Nanobody Mutants Against a Bacterial Gene Transfer Agent Family Protein

The surface this nanobody covers is mostly helical, with a little strand and loop, and it mixes nonpolar side chains with polar and charged ones. It belongs to a bacterial gene transfer agent family protein. All structures and binding effects described here are computed rather than measured.

Target sequence: MSEANPDRGEHELPLGRRTYLLRPSFAAITAIERKTERALPELIRMGNSGTMPLAIAGIVAAELVKAGAGDDDLTRRVSAAKMGEMIFERGIAPAVARLTLCLLDAATGGRDAQGEAKAVATQTDEDDATAE

Starting binder: QLQLVETGGGLVKPGGSLRLSCVVSGFIFLAIRLAWVRQAPGKELEWVSTITVVWSKTYYEDSVRGRFTISTDNAKNTLYLQMSSLKPEDTAVYYCARNLVSYPSPIGALDPWGQGTQVTVSS

Predicted complex (target, then binder):
Amino acid sequence: MSEANPDRGEHELPLGRRTYLLRPSFAAITAIERKTERALPELIRMGNSGTMPLAIAGIVAAELVKAGAGDDDLTRRVSAAKMGEMIFERGIAPAVARLTLCLLDAATGGRDAQGEAKAVATQTDEDDATAE
Amino acid sequence: QLQLVETGGGLVKPGGSLRLSCVVSGFIFLAIRLAWVRQAPGKELEWVSTITVVWSKTYYEDSVRGRFTISTDNAKNTLYLQMSSLKPEDTAVYYCARNLVSYPSPIGALDPWGQGTQVTVSS
């Protein structure tokens, strides 16, 4: 796993000199809902309206980053508090925007259970890409 | 409430240029994916271009690639479509809309839509 591909709707979260991969897997989304005690649609609404508390953003970021970490042990151990601090220091608005788009993709069926982008039917019928 | 308002349409000669604007309100602008879609009289809706605002990542339908440029002015919460080398085939009502899914997105995944602005390319 190397870099996120924005052309396929993959999400990156730049925070200072580090850029994290966000992966909205089923496990990440359910952990987020449990830890924030909020349903996915409410979290998306908070992001869209600019009302997401920083502590909530930290939880959302930590779980999405852990899901995208692959073999990076340091990234897998990131805490919600650490993510919240970095978001505060490096720019709340662009970070929350990226988290919100990632959550929206989970809610609209753009990701599979592992958080990978699904093949999406194009607006032309010529290129109905196969899942393979 | 997310609101999208298109302006900038008009009559232009073939080969000419026109810039459409879409002012966005009620939503954090960075958190939006936005598209331009057009409908010629009596024709089906046709996706034109998409941008994910926070990434500034752009996508174009093949027939407009190289002639149209999608962009944003984040300070003004405004989406643009710069159209150049206009052809009579570009005549349509142009809408801006929010994409609910990542590119590529079907027309059915666009919600809400603006009211549209008419572009007429004629001699």

Residues are numbered sequentially along each chain, not by an antibody scheme. Every replacement is in the binder, and each mutant is made from, and compared with, the best design so far.

Binder V101, in the CDR3 loop, rests against target T108. Is predicted binding up, down or flat after V101->T?

Result: Down. The threonine only grazes target D105, the binder shifts, and its W55 loses contact with target G9. Trading a methyl for a hydroxyl may loosen the packing in this setting.

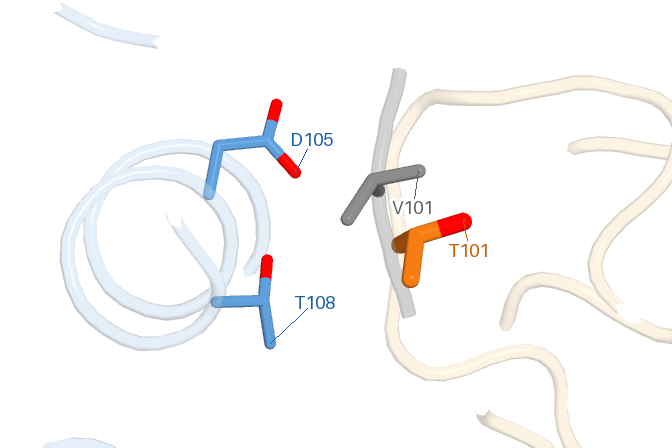
V101->T is shown near target D105 and T108, with the old side chain gray, the new one orange and target residues blue. These views use one predicted model apiece and draw its polar contacts as dashes; the text goes by what most predictions agree on, which may be fewer bonds.

In CDR2, T52 lightly touches target L101. How would binding shift if the binder took on T52->M?

Result: It would likely weaken greatly. No reliable bound arrangement emerges, perhaps because the longer methionine lacks room.

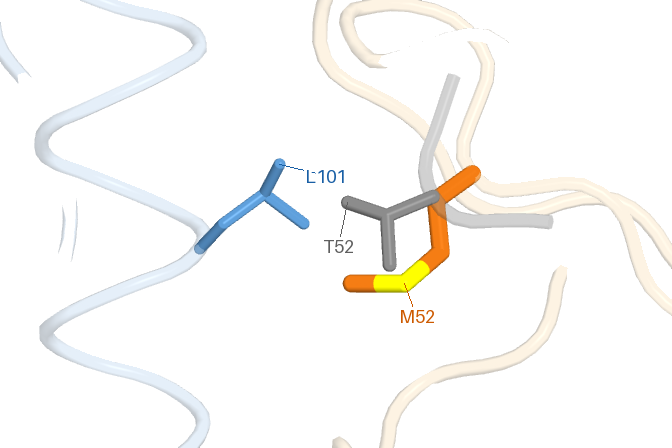
T52->M is shown beside target L101.

L30 in CDR1 lies against target A93 and P94, while the backbone of L100 in CDR3 hydrogen-bonds to target T108. Is the L30->W/L100->V mutant predicted to be stronger or weaker?

Result: Much weaker, with no dependable placement on the target. Tryptophan may be too bulky here, though either replacement could be responsible.

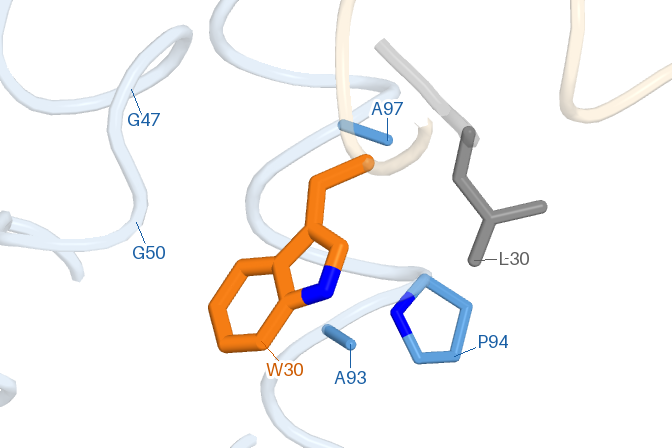
L30->W is shown with target residues including A93, P94 and A97.

W55 in CDR2 contacts target G9, E10, H11 and R98. Does modelled binding go up, go down or stay flat after W55->Q?

Result: Up, making this the best design so far. Glutamine only brushes target R98, and binder I28 stops packing against target N48. These losses do not explain the gain, which may come from an accompanying shift in the binder's position.

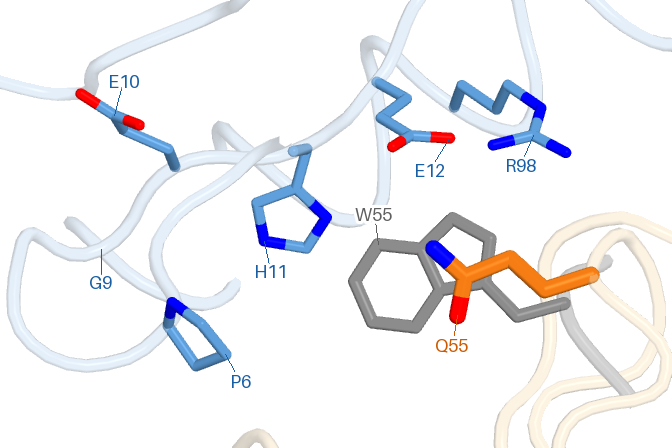
W55->Q is shown with target residues including G9, E10, H11 and R98.

Binder L30 meets target A93 and P94, V54 in CDR2 nestles against target P94, A97 and R98, and binder V101 now skims target D105 and T108. What would L30->Y/V54->Y/V101->Q do to binding?

Result: It would probably weaken sharply. The complex cannot be modelled with confidence, possibly because two new aromatic rings crowd the same helix.

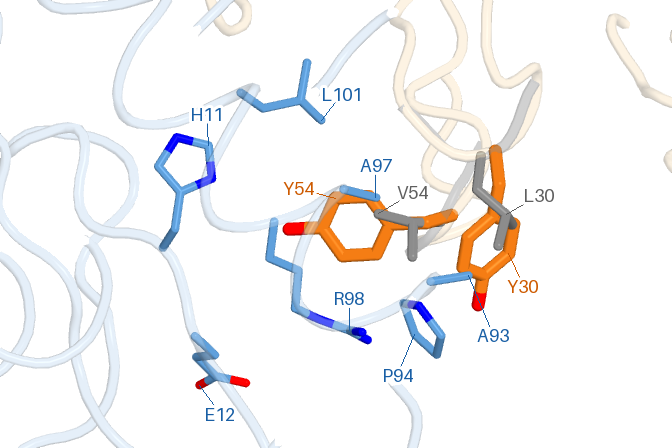
V54->Y and L30->Y are shown near target A93, P94, A97 and R98.

In CDR1, A31 sits against target A97, and R33 contacts target L101 and forms a salt bridge with target D105. P104 in CDR3 has no steady partner. Which word fits predicted binding for A31->V/R33->K/P104->V, stronger or weaker?

Result: Weaker, by far, and the docking is uncertain. Valine may overfill the space at 31, or lysine may fail to reproduce arginine's reach.

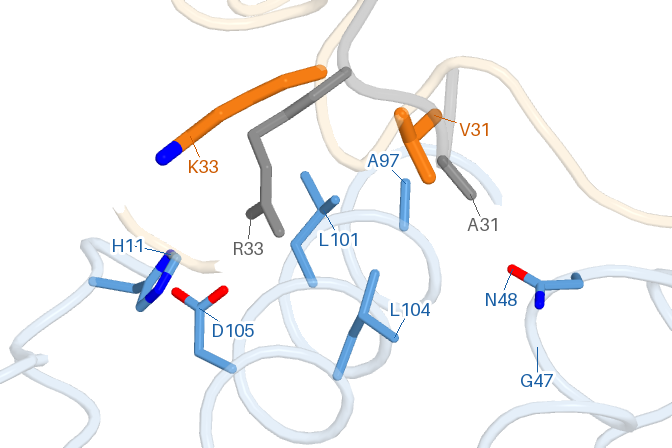
A31->V and R33->K are overlaid on the earlier pose near target A97, L101 and D105.

Binder V54 lies against target P94, A97 and R98. Is computed binding up, down or flat after V54->Y alone?

Result: Far down, with no convincing bound structure. This replacement is enough by itself, suggesting that the helix face accommodates a compact side chain but not a large ring.

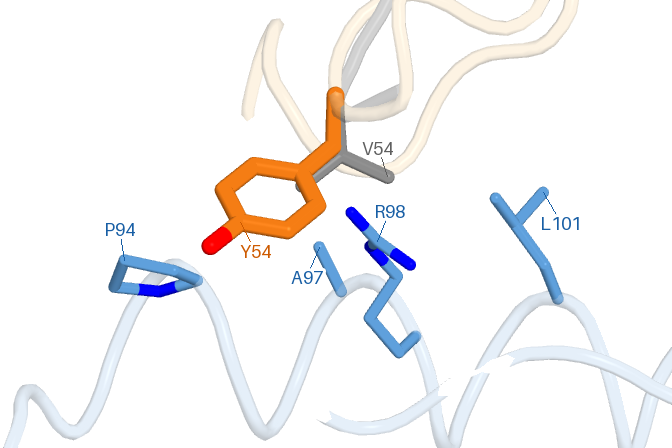
V54->Y is shown with target P94, A97, R98 and L101.

Binder A31 contacts target A97, and binder Q55 just reaches target R98. How would binding respond to A31->H/Q55->A?

Result: It would likely fall steeply, and no trustworthy pose is found. Since glutamine has little contact to lose, crowding by histidine seems the likelier cause.

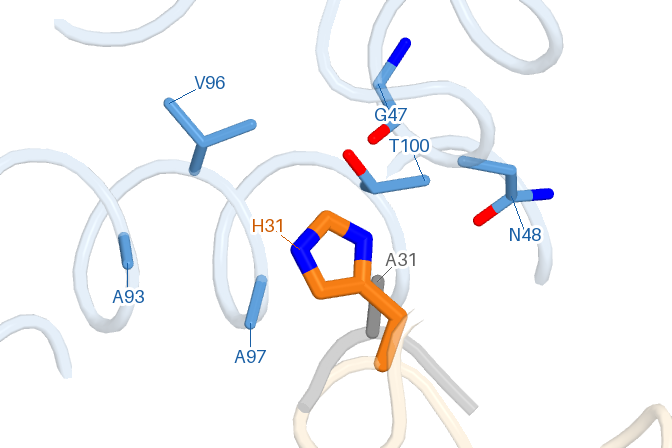
A31->H is shown among target residues including N48, A97 and T100.

F27 in CDR1 leans on target N48, while binder P104 makes no lasting contact. Should F27->H/P104->F be expected to give stronger or weaker binding?

Result: Much weaker. The binder's placement becomes uncertain, so the contacts cannot show which replacement is at fault.

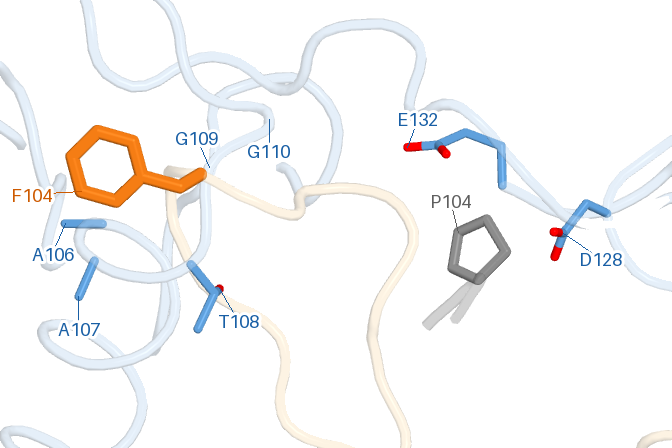
P104->F is overlaid on the earlier pose near target A107, T108 and G109.

Binder R33 touches target L101 and pairs with target D105, which S102 in CDR3 also hydrogen-bonds through both backbone and side chain. Binder P104 has no regular partner. Is predicted binding up, down or flat after R33->M/S102->Y/P104->Y?

Result: Down sharply, without a reliable pose. Removing both the positive charge and the small hydroxyl group that engage target D105 is a plausible cause.

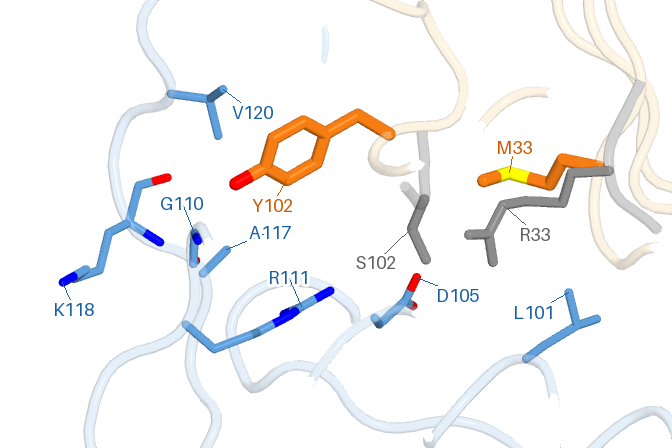
S102->Y and R33->M are overlaid on the earlier pose near target L101, D105 and R111.

The binder's own R98, in CDR3, grazes target N48. How would binding shift with R98->Q?

Result: It would probably stay about the same, and the replacement is not kept. Glutamine makes no steady target contact, suggesting that arginine's light touch adds little.

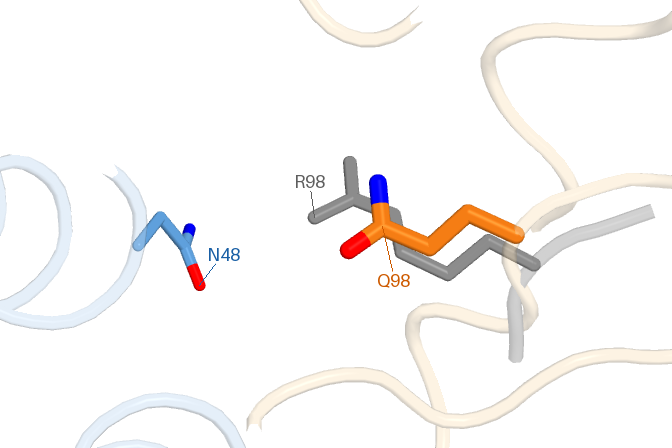
Binder R98->Q is shown beside target N48.

Binder F27 rests on target N48, I32 in CDR1 brushes target L101, and binder S102 hydrogen-bonds to target D105. Is modelled binding stronger or weaker for F27->N/I32->F/S102->R?

Result: Far weaker. In a shifted pose, binder N27 still contacts target N48 and binder F32 grazes it. The new arginine hydrogen-bonds to the backbone of target P6 and D7 and lies against target D105, but also approaches target R111. Charge repulsion and the lost serine bonds may both contribute.

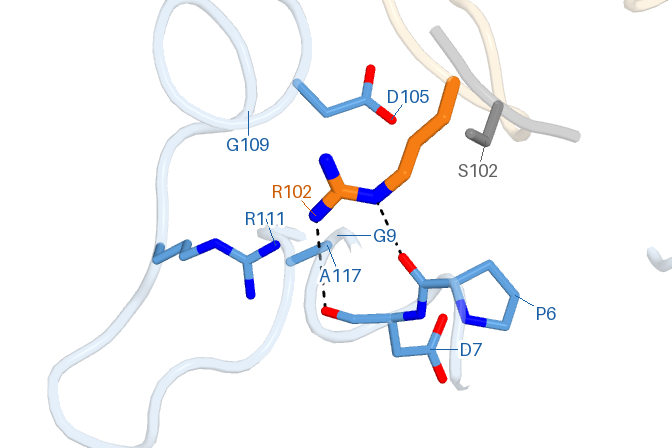
S102->R is shown with target residues including P6, D7, D105 and R111.

I28 in CDR1 shares a backbone hydrogen bond with target N48 and contacts target S49 and G50. In CDR3, V101 skims target D105 and T108, and Y103 has no steady contact. Is predicted binding up, down or flat after I28->F/V101->T/Y103->R?

Result: Up, and all three are carried forward. Phenylalanine keeps the backbone bond and spreads over target G50, A93, V96 and A97. Threonine grazes target D105, arginine finds no steady partner, and binder S102 loses a hydrogen bond to target D105 as the pose shifts. The ring's nonpolar packing could explain the gain, but its effect is not isolated.

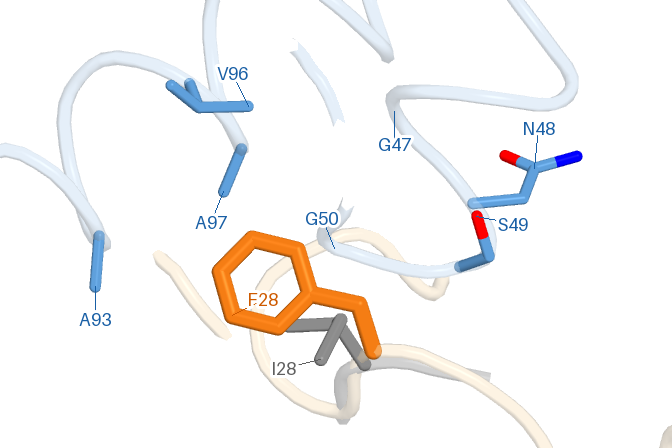
I28->F is shown with target residues including N48, G50, A93, V96 and A97.

Binder Q55 only brushes target R98, and binder R103 has no settled contact. What would Q55->W/R103->G do to binding?

Result: It would probably strengthen, and this becomes the best design so far. Tryptophan covers target E10, E12, P14 and R98, while glycine makes no steady contact. Target E10 also gains a salt bridge with binder R33, plus a hydrogen bond and packing with binder T52. Since removing tryptophan helps in the starting design, its value may depend on the pose, or the glycine may supply the benefit.

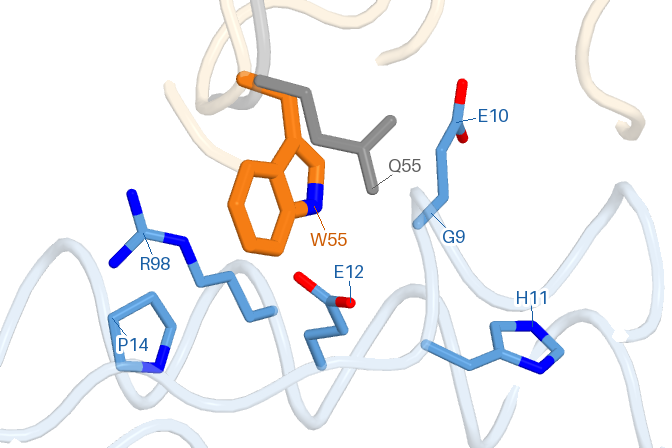
Q55->W is shown with target residues including E10, E12, P14 and R98.

In CDR2, T52 and K57 both lie against target E10, the threonine also hydrogen-bonding to it. Binder S102 now grazes target D7 and E10. Is T52->I/K57->R/S102->P predicted to be stronger or weaker?

Result: Weaker. Isoleucine still touches target E10 but has no hydroxyl to bond with it, arginine just reaches target P6, and proline rests on target D105. A looser hold on the glutamate probably contributes.

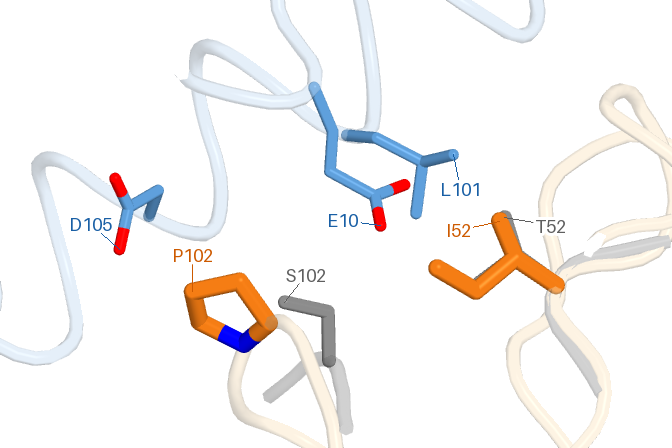
S102->P and T52->I are shown near target E10, L101 and D105, with the old binder overlaid on the new pose.

Binder F28 bonds to the backbone of target N48 and covers target G50, A93 and A97. How would binding change with F28->R?

Result: It would likely weaken greatly, and no dependable complex emerges. A charged side chain presumably suits this nonpolar patch poorly, whereas isoleucine and phenylalanine are both accommodated.

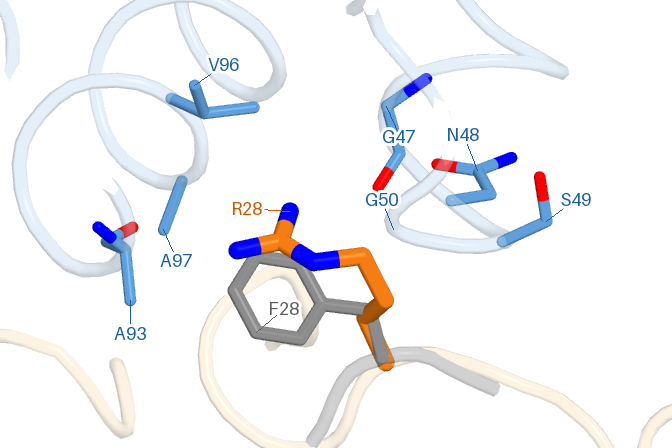
F28->R is overlaid on the earlier pose near target N48, G50, A93 and A97.

Binder R33 forms salt bridges with target E10 and D105 and lies along target L101. Is computed binding up, down or flat after R33->Y?

Result: Far down. Tyrosine keeps the leucine contact but neither salt bridge. The pose shifts, binder T52 lets go of target E10, and binder W55 trades target E12 for L101. The positive charge appears to help hold the binder between the two acidic residues.

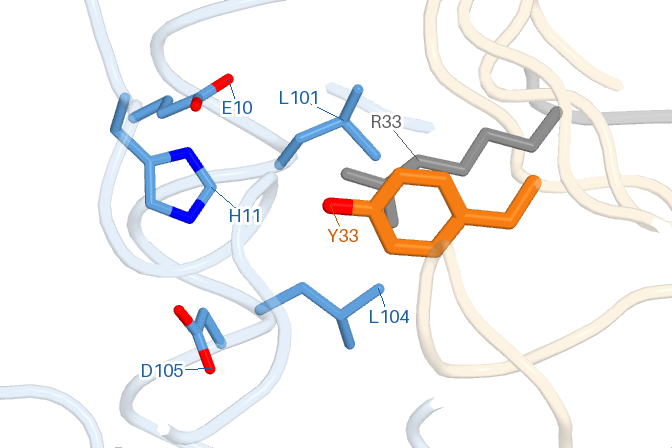
R33->Y is shown with target residues including E10, L101 and D105.

Binder T52 hydrogen-bonds to target E10, binder W55 covers target E10, E12, P14 and R98, and binder R98 grazes target N48 and L104. Which word fits predicted binding for T52->K/W55->Y/R98->N, stronger or weaker?

Result: Much weaker. Lysine forms a salt bridge with target D7, tyrosine meets target R98 and L101, and asparagine has no steady partner. The binder shifts so that its S102 contacts target D105, while its K57 and Y59 release target E10. The new salt bridge apparently cannot offset the losses around that glutamate.

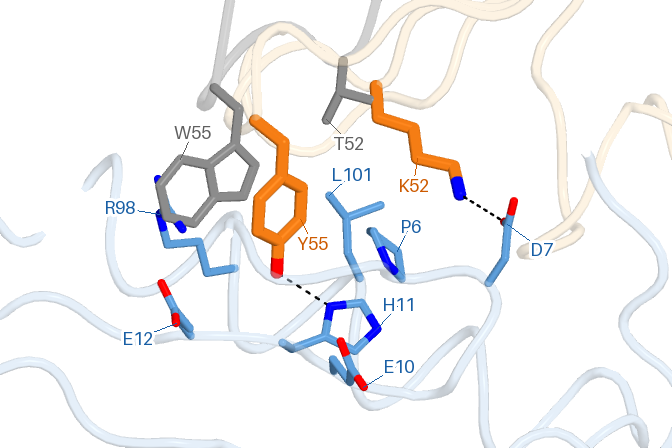
W55->Y and T52->K are shown near target D7, E10, R98 and L101.

The best design overall is the Q55->W/R103->G mutant. It differs from the start by I28->F/V101->T/Y103->G and is predicted to bind far better.

Final binder: QLQLVETGGGLVKPGGSLRLSCVVSGFFFLAIRLAWVRQAPGKELEWVSTITVVWSKTYYEDSVRGRFTISTDNAKNTLYLQMSSLKPEDTAVYYCARNLTSGPSPIGALDPWGQGTQVTVSS

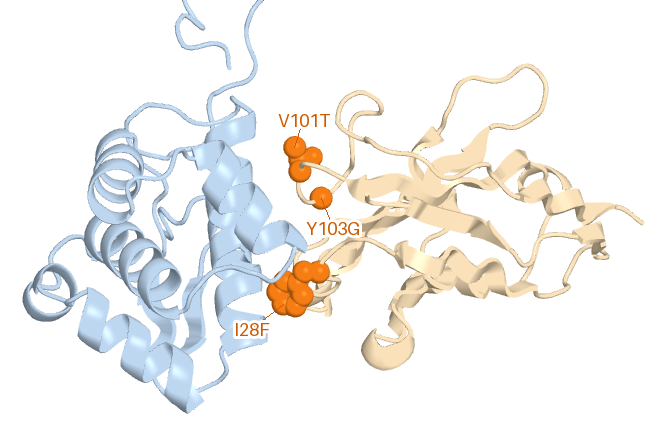
The final complex shows the target in pale blue and the binder in pale orange, with side chains that differ from the start as orange spheres.

The predictions favor an interface carried by CDR1 and CDR2. On its nonpolar side, they favor phenylalanine at binder position 28 over target G50, A93 and A97, with binder F27 against target N48 and the aliphatic L30, A31 and V54 of the binder along the helix spanning target A93 to T100. On its acidic side, they favor arginine at binder position 33 between target E10 and D105, and a small hydrogen-bond donor at 52, joined around target E10 by binder K57 and Y59. Tryptophan at 55 suits this arrangement, though its benefit seems to depend on context. The predictions argue against bulky side chains at binder positions 52 and 54, and less certainly at 30 and 31, against arginine at 28, and against giving up the salt bridges at 33.